A methionine on one helix of the target sat at the heart of this site, where heavy Ile33, Leu52 and Asn59 of the starting antibody Fv gathered around it. The target was the J domain of human DnaJ homolog subfamily C member 14. All structures and binding outcomes here were computed, and none was measured in an assay.

Target sequence: NPFHVLGVEATASDVELKKAYRQLAVMVHPDKNHHPRAEEAFKVLRAAWDIVSNAEKRKEYEMKR

Starting design: VH: EVQLVQSGAEVKKPGSSVKVSCKASGGTFSDSIFSWVRQAPGQGLEWMGGILPSFGVPNYAQKFQGRVTITADESTSTAYMELSSLRSEDTAVYYCARLPLVALAPLIWGQGTLVTVSS VL: NFMLTQPHSVSESPGKTVTISCTRSSGDIEEYFVYWYQQRPGSAPTTVIYRDNKRPSGVPDRFSGSIDSSSNSASLTISGLKTEDEADYYCQSDDDSEGEEVFGGGTKLTVL

Modelled complex:
Amino acid sequence: NPFHVLGVEATASDVELKKAYRQLAVMVHPDKNHHPRAEEAFKVLRAAWDIVSNAEKRKEYEMKR
Amino acid sequence: EVQLVQSGAEVKKPGSSVKVSCKASGGTFSDSIFSWVRQAPGQGLEWMGGILPSFGVPNYAQKFQGRVTITADESTSTAYMELSSLRSEDTAVYYCARLPLVALAPLIWGQGTLVTVSS
Amino acid sequence: NFMLTQPHSVSESPGKTVTISCTRSSGDIEEYFVYWYQQRPGSAPTTVIYRDNKRPSGVPDRFSGSIDSSSNSASLTISGLKTEDEADYYCQSDDDSEGEEVFGGGTKLTVL
């Protein structure tokens, strides 16, 4: 569930979604965080963001759920 | 309902380490960012670092990099912060804070843990 | 690196309205969530505003948060001031380029 990964409700506005993504990205961004698992965590965040940030993909996901 | 309870006050000598615990009750432990923030006497709040337990990846303020270790134990719903090579300027109240990932979840602070570093 | 600048102190009379500013030195304030914390002497902070303008349960609706992109600032507004509102207030936001959470310097509110 990409909304759960981002810590937002499915009704969140585009602005709120972007801010939520940024807040989590701060913790694991590979440019700053060199922990071995940071890159993997960032990929999970990015995949969730790719689903919810595109209106068509977001609608497709919501229709499947 | 959601509470953060921290370990008790500690008195430490310079050069030693301290490990402060922060036990969460209520809510889902892994769905929150746990942050560690300290406050020296008469000073403001200073962020030290945080962890998102579901990722298991800590993030540290540059000032504390190399001296701080932040971990989480999901089985006990407890976050930890360990600060090494203590100096007198590390005397402060250390807070944990739960930063919810869910918009309706309340933001919660622990009661604070006084760490006094003196010879 | 960026800073969040708050006035050192503000004061106002009971029943009136006060606004505490939080100005971001670089990057756009509107791109990151802003949080506001109240701290009474000897006590832990408590959250009065999260995610720019939301109130936790139990926080009176006379507390409100807002963002002003033109001045690159966030504001905490407290209306109907009560003596119990005397406290230090801190804003907080993020710096994703440095991977850090940043607190403002704090504002001491006095209700005269």

Numbering runs sequentially along each chain, and binder residues are marked heavy or light. Each mutant was made from the working design, the best so far, and compared with it.

## Mutant 1

Heavy p.Leu101Phe/light p.Glu98Tyr left the predicted stability of the complex about unchanged. Heavy Phe101 lay against target Val5, Leu6, Gly7 and Leu24, a patch the leucine had only grazed, while light Tyr98 found no lasting partner. Light Tyr35 lost its hydrogen bond to target Gln23, which may have offset the added packing.

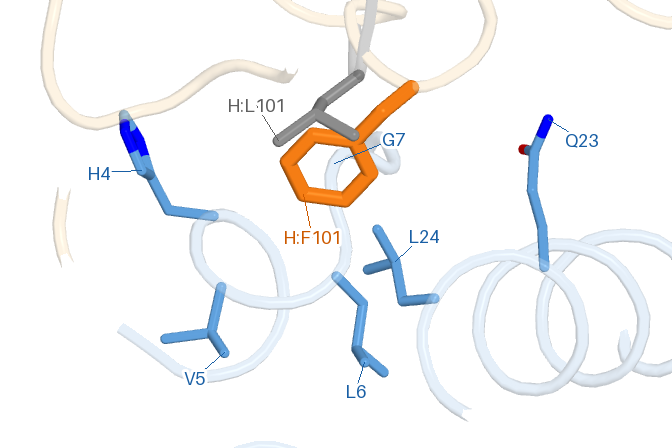
Heavy p.Leu101Phe near target Val5, Leu6, Gly7 and Leu24, with the old side chain gray, the new one orange and target residues blue. Dashes in these pictures mark polar contacts in a single prediction; the text goes by what most predictions agree on, which may be fewer bonds.

## Mutant 2

With heavy p.Ile33Tyr/p.Leu101Asp, the binder was predicted to hold the target less firmly. Heavy Tyr33 kept the isoleucine's contact with target Met27 but lost target Leu24, and heavy Asp101 made no stable contact. Either a bulkier ring or a charge beside a largely nonpolar patch could have been responsible.

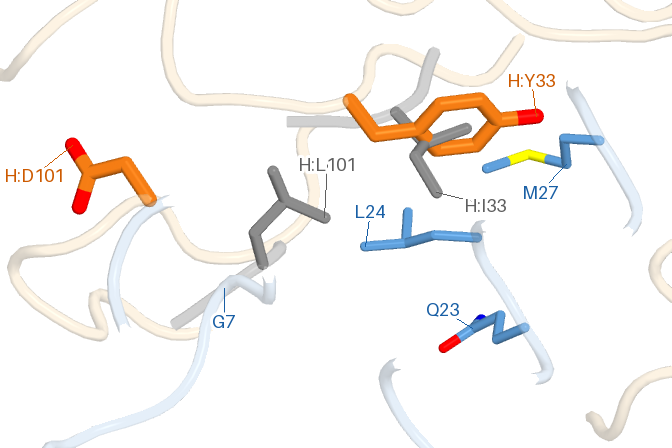
Heavy p.Ile33Tyr/p.Leu101Asp with target Gly7, Gln23, Leu24 and Met27.

## Mutant 3

Heavy p.Val102Arg was predicted to enhance affinity slightly, and it entered the working design. The valine in CDR-H3 had only brushed target Gly7, whereas the longer arginine rested against target His4. Heavy Asp31 lost its hydrogen bond to that histidine, perhaps limiting the gain.

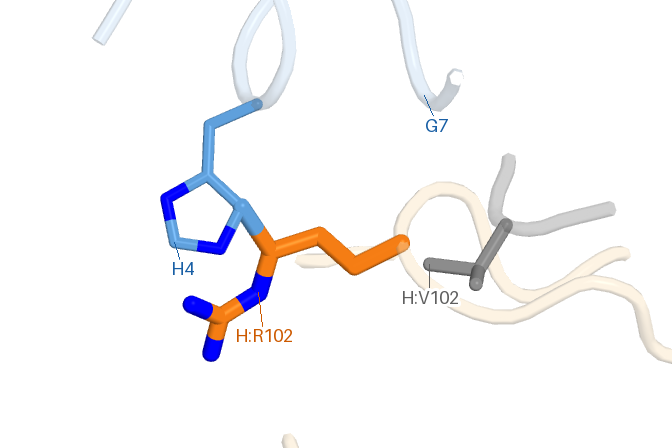
Heavy p.Val102Arg with target His4 and Gly7.

## Mutant 4

Heavy p.Arg102Thr/light p.Tyr32Leu left the modelled complex about as stable as before. Heavy Thr102 gave up target His4, but heavy Asp31 regained its hydrogen bond there, possibly in compensation. Light Leu32 stayed against target Arg22 without the tyrosine's reach to target Val26.

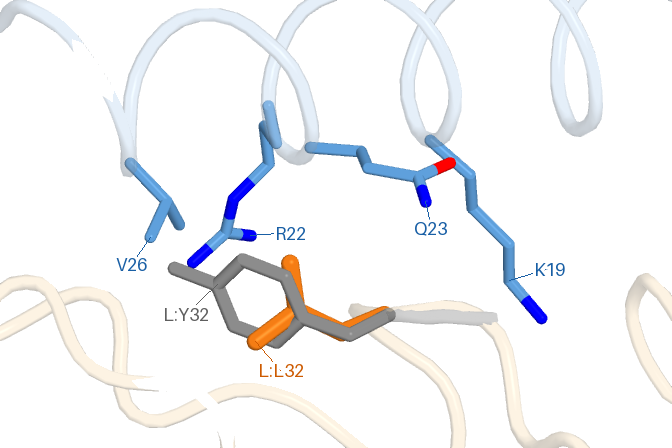
Light p.Tyr32Leu with target Arg22 and Val26.

## Mutant 5

With heavy p.Leu101His, the binder's predicted hold weakened. The histidine traded the leucine's contact with target Leu24 for hydrogen bonds to the backbone of target His4 and Val5, and light Glu31 lost its salt bridge to target Arg22. The new bonds may not have repaid the cost of taking a polar ring out of water.

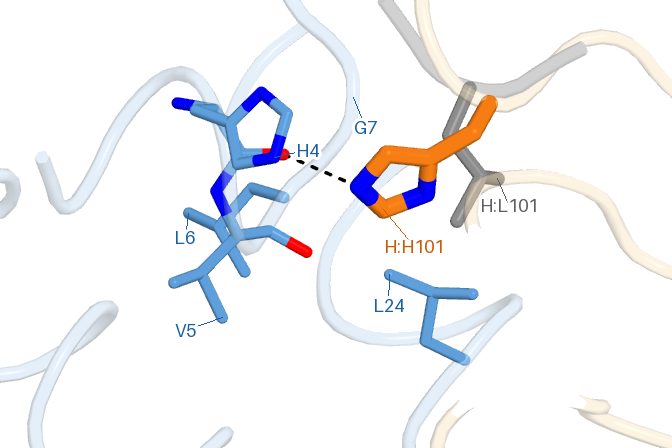
Heavy p.Leu101His with target His4, Val5, Gly7 and Leu24.

## Mutant 6

Light p.Glu31Asp/p.Tyr32Phe was predicted to preserve affinity. Light Asp31 kept the salt bridge to target Arg22 and added a backbone hydrogen bond to it. Light Phe32 still leaned on that arginine but no longer met target Val26, so the tyrosine hydroxyl appeared dispensable. The working design stayed as it was.

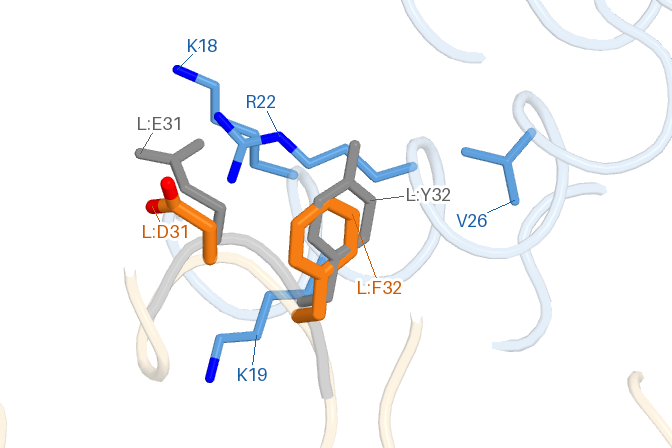
Light p.Glu31Asp/p.Tyr32Phe with target Lys19, Arg22 and Val26.

## Mutant 7

Heavy p.Val57Trp/p.Arg102Gln destabilized the modelled complex. Heavy Trp57 reached target Asn33 and Ala41 but lost the valine's contact with target Val28, and nearby heavy Phe55 lost its backbone hydrogen bond to target Arg37. Heavy Gln102 still engaged target His4, so crowding of CDR-H2 by the indole seemed the likelier cause, though it was not tested alone.

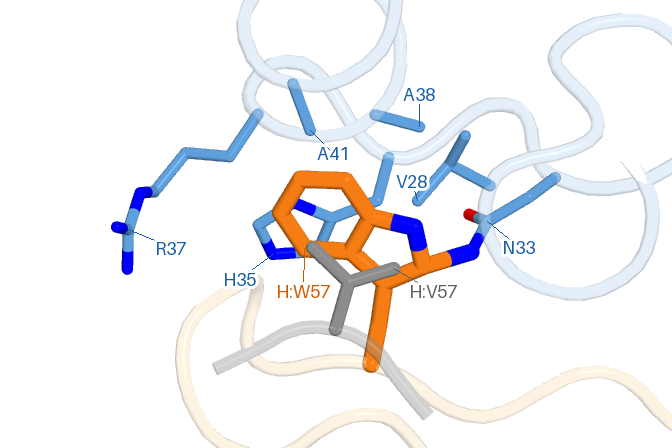
Heavy p.Val57Trp with target Val28, Asn33, His35, Arg37 and Ala41.

## Mutant 8

With light p.Tyr32Lys, the binder held the target less firmly in the prediction. The tyrosine had rested on target Arg22 and Val26, whereas the lysine only skimmed target Lys19, Arg22 and Gln23. A positive charge probably suited this basic helix face poorly, since uncharged leucine and phenylalanine had been tolerated.

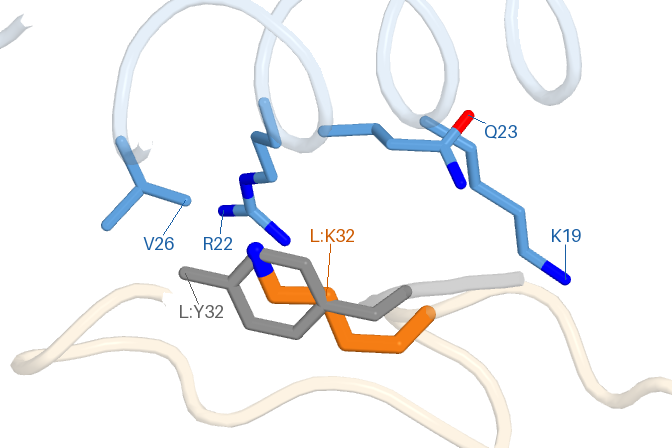
Light p.Tyr32Lys with target Lys19, Arg22, Gln23 and Val26.

## Mutant 9

Light p.Tyr32Phe/p.Gly99Phe was predicted to enhance affinity, and both edits were carried forward. Where the CDR-L3 glycine had hardly reached the target, light Phe99 nestled against target Val26, His29, Asp31 and Lys32 and made a backbone hydrogen bond to the lysine. Heavy Asn59 and Tyr60 gained hydrogen bonds to that lysine too. Light Phe32 kept only target Arg22, as in the neutral mutant 6, so the ring at light 99 was the more plausible source of the gain.

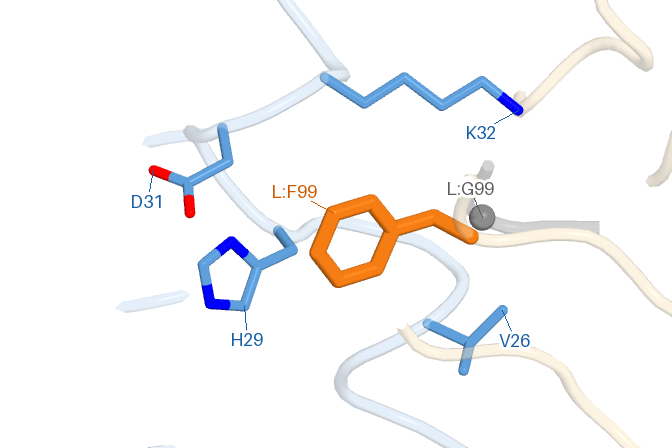
Light p.Gly99Phe with target Val26, His29, Asp31 and Lys32.

## Mutant 10

Heavy p.Ser54Lys/p.Pro100Ile with light p.Glu31Asp/p.Asn53Asp stabilized the modelled complex, and all four edits joined the working design. Light Asp31 again added a backbone hydrogen bond to its salt bridge with target Arg22, although that had brought no gain in mutant 6. The other positions made no lasting target contact before or after, so the contacts did not explain the result.

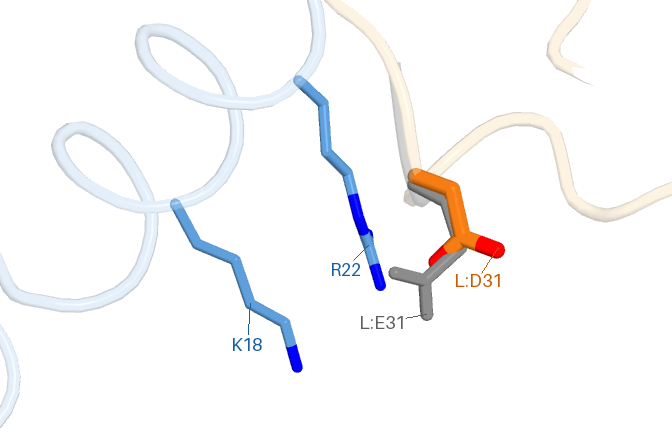
Light p.Glu31Asp with target Lys18 and Arg22.

## Mutant 11

With heavy p.Phe55Met/p.Asn59Glu and light p.Phe33Arg/p.Tyr35Gln, the binder was predicted to hold the target far less firmly. Heavy Met55 lost the backbone hydrogen bond to target Arg37, and heavy Glu59 lost the bond to the backbone of target Val26 while forming a salt bridge with target Lys32. Light Arg33 left target Glu16 and put a positive charge beside target Lys19, and light Gln35 scarcely reached the tyrosine's partner, target Gln23. New salt bridges apparently could not make up for the lost aromatic rings, but no single edit could be blamed.

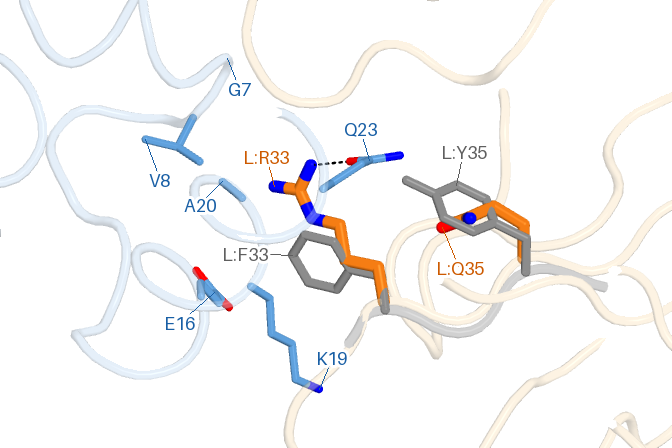
Light p.Phe33Arg/p.Tyr35Gln with target Glu16, Lys19, Ala20 and Gln23.

## Mutant 12

Heavy p.Arg102Val was predicted to preserve affinity, and the arginine stayed in the working design. The valine lacked its hydrogen bond to target His4 but now lay against that residue itself, which may be why the slight advantage from mutant 3 was no longer evident.

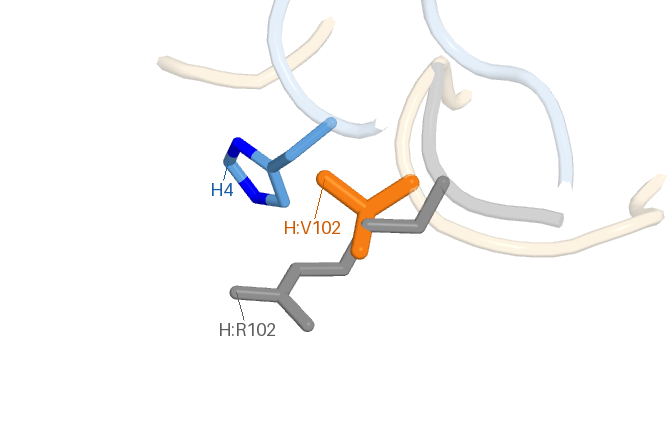
Heavy p.Arg102Val with target His4.

## Mutant 13

Light p.Phe99His left the computed stability about unchanged and was not kept. The histidine lost target Asp31 but still covered target Val26, His29 and Lys32 and retained the backbone hydrogen bond to the lysine. A flat ring seemed to matter more here than strong hydrophobicity.

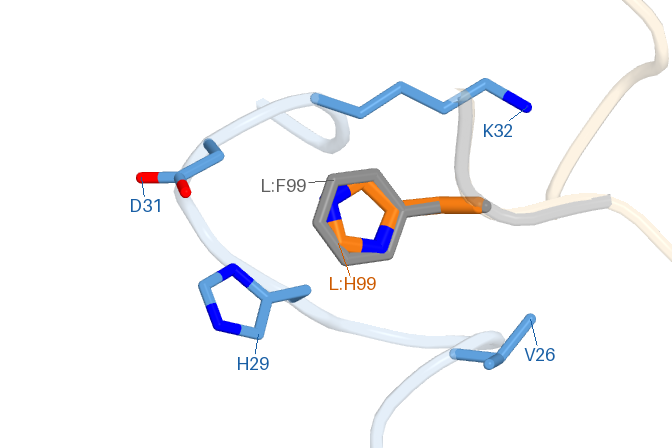
Light p.Phe99His with target Val26, His29, Asp31 and Lys32.

## Mutant 14

With light p.Asp31Glu/p.Glu100Leu, the predicted hold loosened. Light Glu31 engaged target Arg22 just as the aspartate had, and light 100 remained at the fringe of target Val26 and Lys32, so direct contacts explained little. Losing a negative charge near that lysine may have mattered. Backbone hydrogen bonds also vanished between light Glu98 and target Lys32 and between heavy Phe55 and target Arg37.

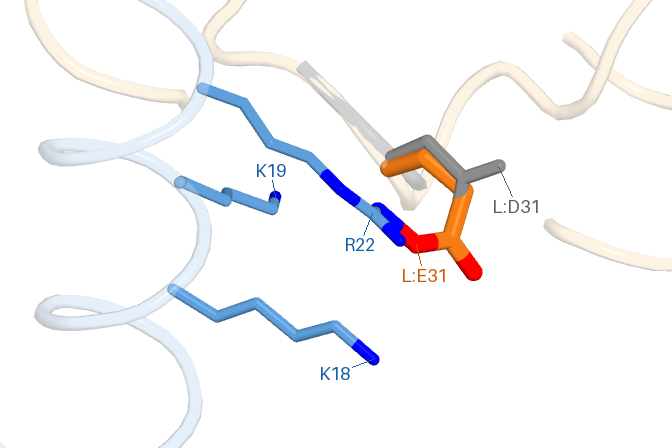
Light p.Asp31Glu with target Lys18, Lys19 and Arg22.

## Mutant 15

Light p.Phe32Tyr/p.Phe99Gly was predicted to reduce affinity. Light Tyr32 met target Arg22 as the phenylalanine had, but light Gly99 left target Val26, His29, Asp31 and Lys32 without the ring. Heavy Asn59 and Tyr60 lost their hydrogen bonds to that lysine, mirroring mutant 9 and again suggesting that the ring supported contacts from both chains.

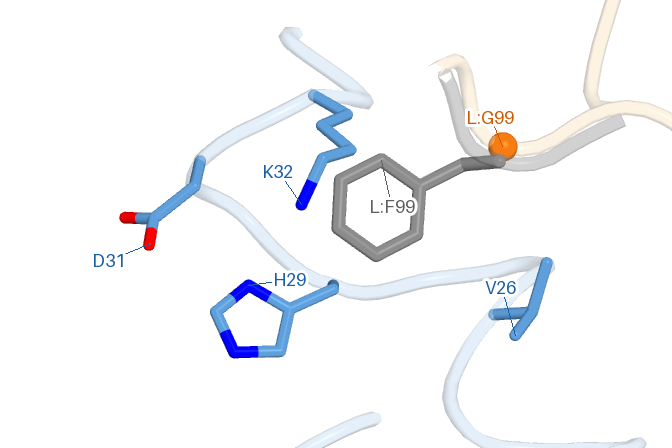
Light p.Phe99Gly with target Val26, His29, Asp31 and Lys32.

## The best design and the target's preferences

Mutant 10 was the best overall, with far better predicted binding than the start. It carried heavy p.Ser54Lys/p.Pro100Ile/p.Val102Arg and light p.Glu31Asp/p.Tyr32Phe/p.Asn53Asp/p.Gly99Phe, and its interface was modelled with confidence.

Final design: VH: EVQLVQSGAEVKKPGSSVKVSCKASGGTFSDSIFSWVRQAPGQGLEWMGGILPKFGVPNYAQKFQGRVTITADESTSTAYMELSSLRSEDTAVYYCARLILRALAPLIWGQGTLVTVSS VL: NFMLTQPHSVSESPGKTVTISCTRSSGDIEDFFVYWYQQRPGSAPTTVIYRDDKRPSGVPDRFSGSIDSSSNSASLTISGLKTEDEADYYCQSDDDSEFEEVFGGGTKLTVL

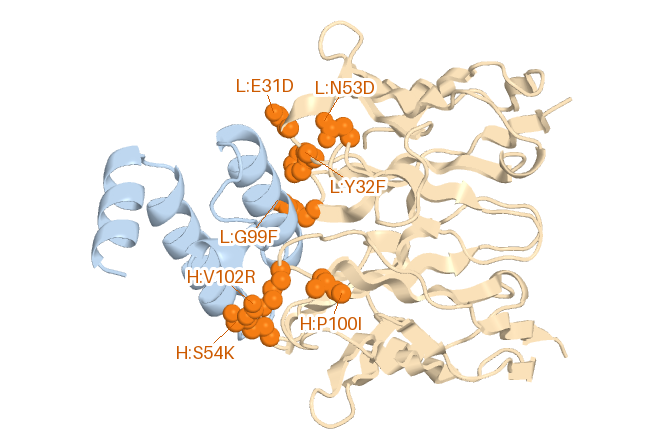
The whole final complex, with the target pale blue, the binder pale orange and side chains that differ from the start as orange spheres.

On the light chain, the predictions favored a ring at 99, phenylalanine or histidine, against target Val26, His29 and Lys32. Target Arg22 was best served by an acid at light 31 and an uncharged aromatic or aliphatic side chain at light 32. Light Phe33 and Tyr35 covered the same helix, and light Asp52 paired with target Lys19.

On the heavy chain, the favored designs kept nonpolar Ile33 and Leu52 at target Met27, Phe55 and a compact Val57 near target Arg37, and Asn59 bonding to target Val26 and Lys32. Heavy 101 suited leucine or phenylalanine, while heavy 102 was permissive.

The predictions disfavored lysine at light 32 and polar side chains at heavy 101. On the weaker evidence of combined edits, they also argued against bulky rings at heavy 33 and 57, removing the acid at light 100, and stripping the aromatics from heavy 55 and light 33 and 35.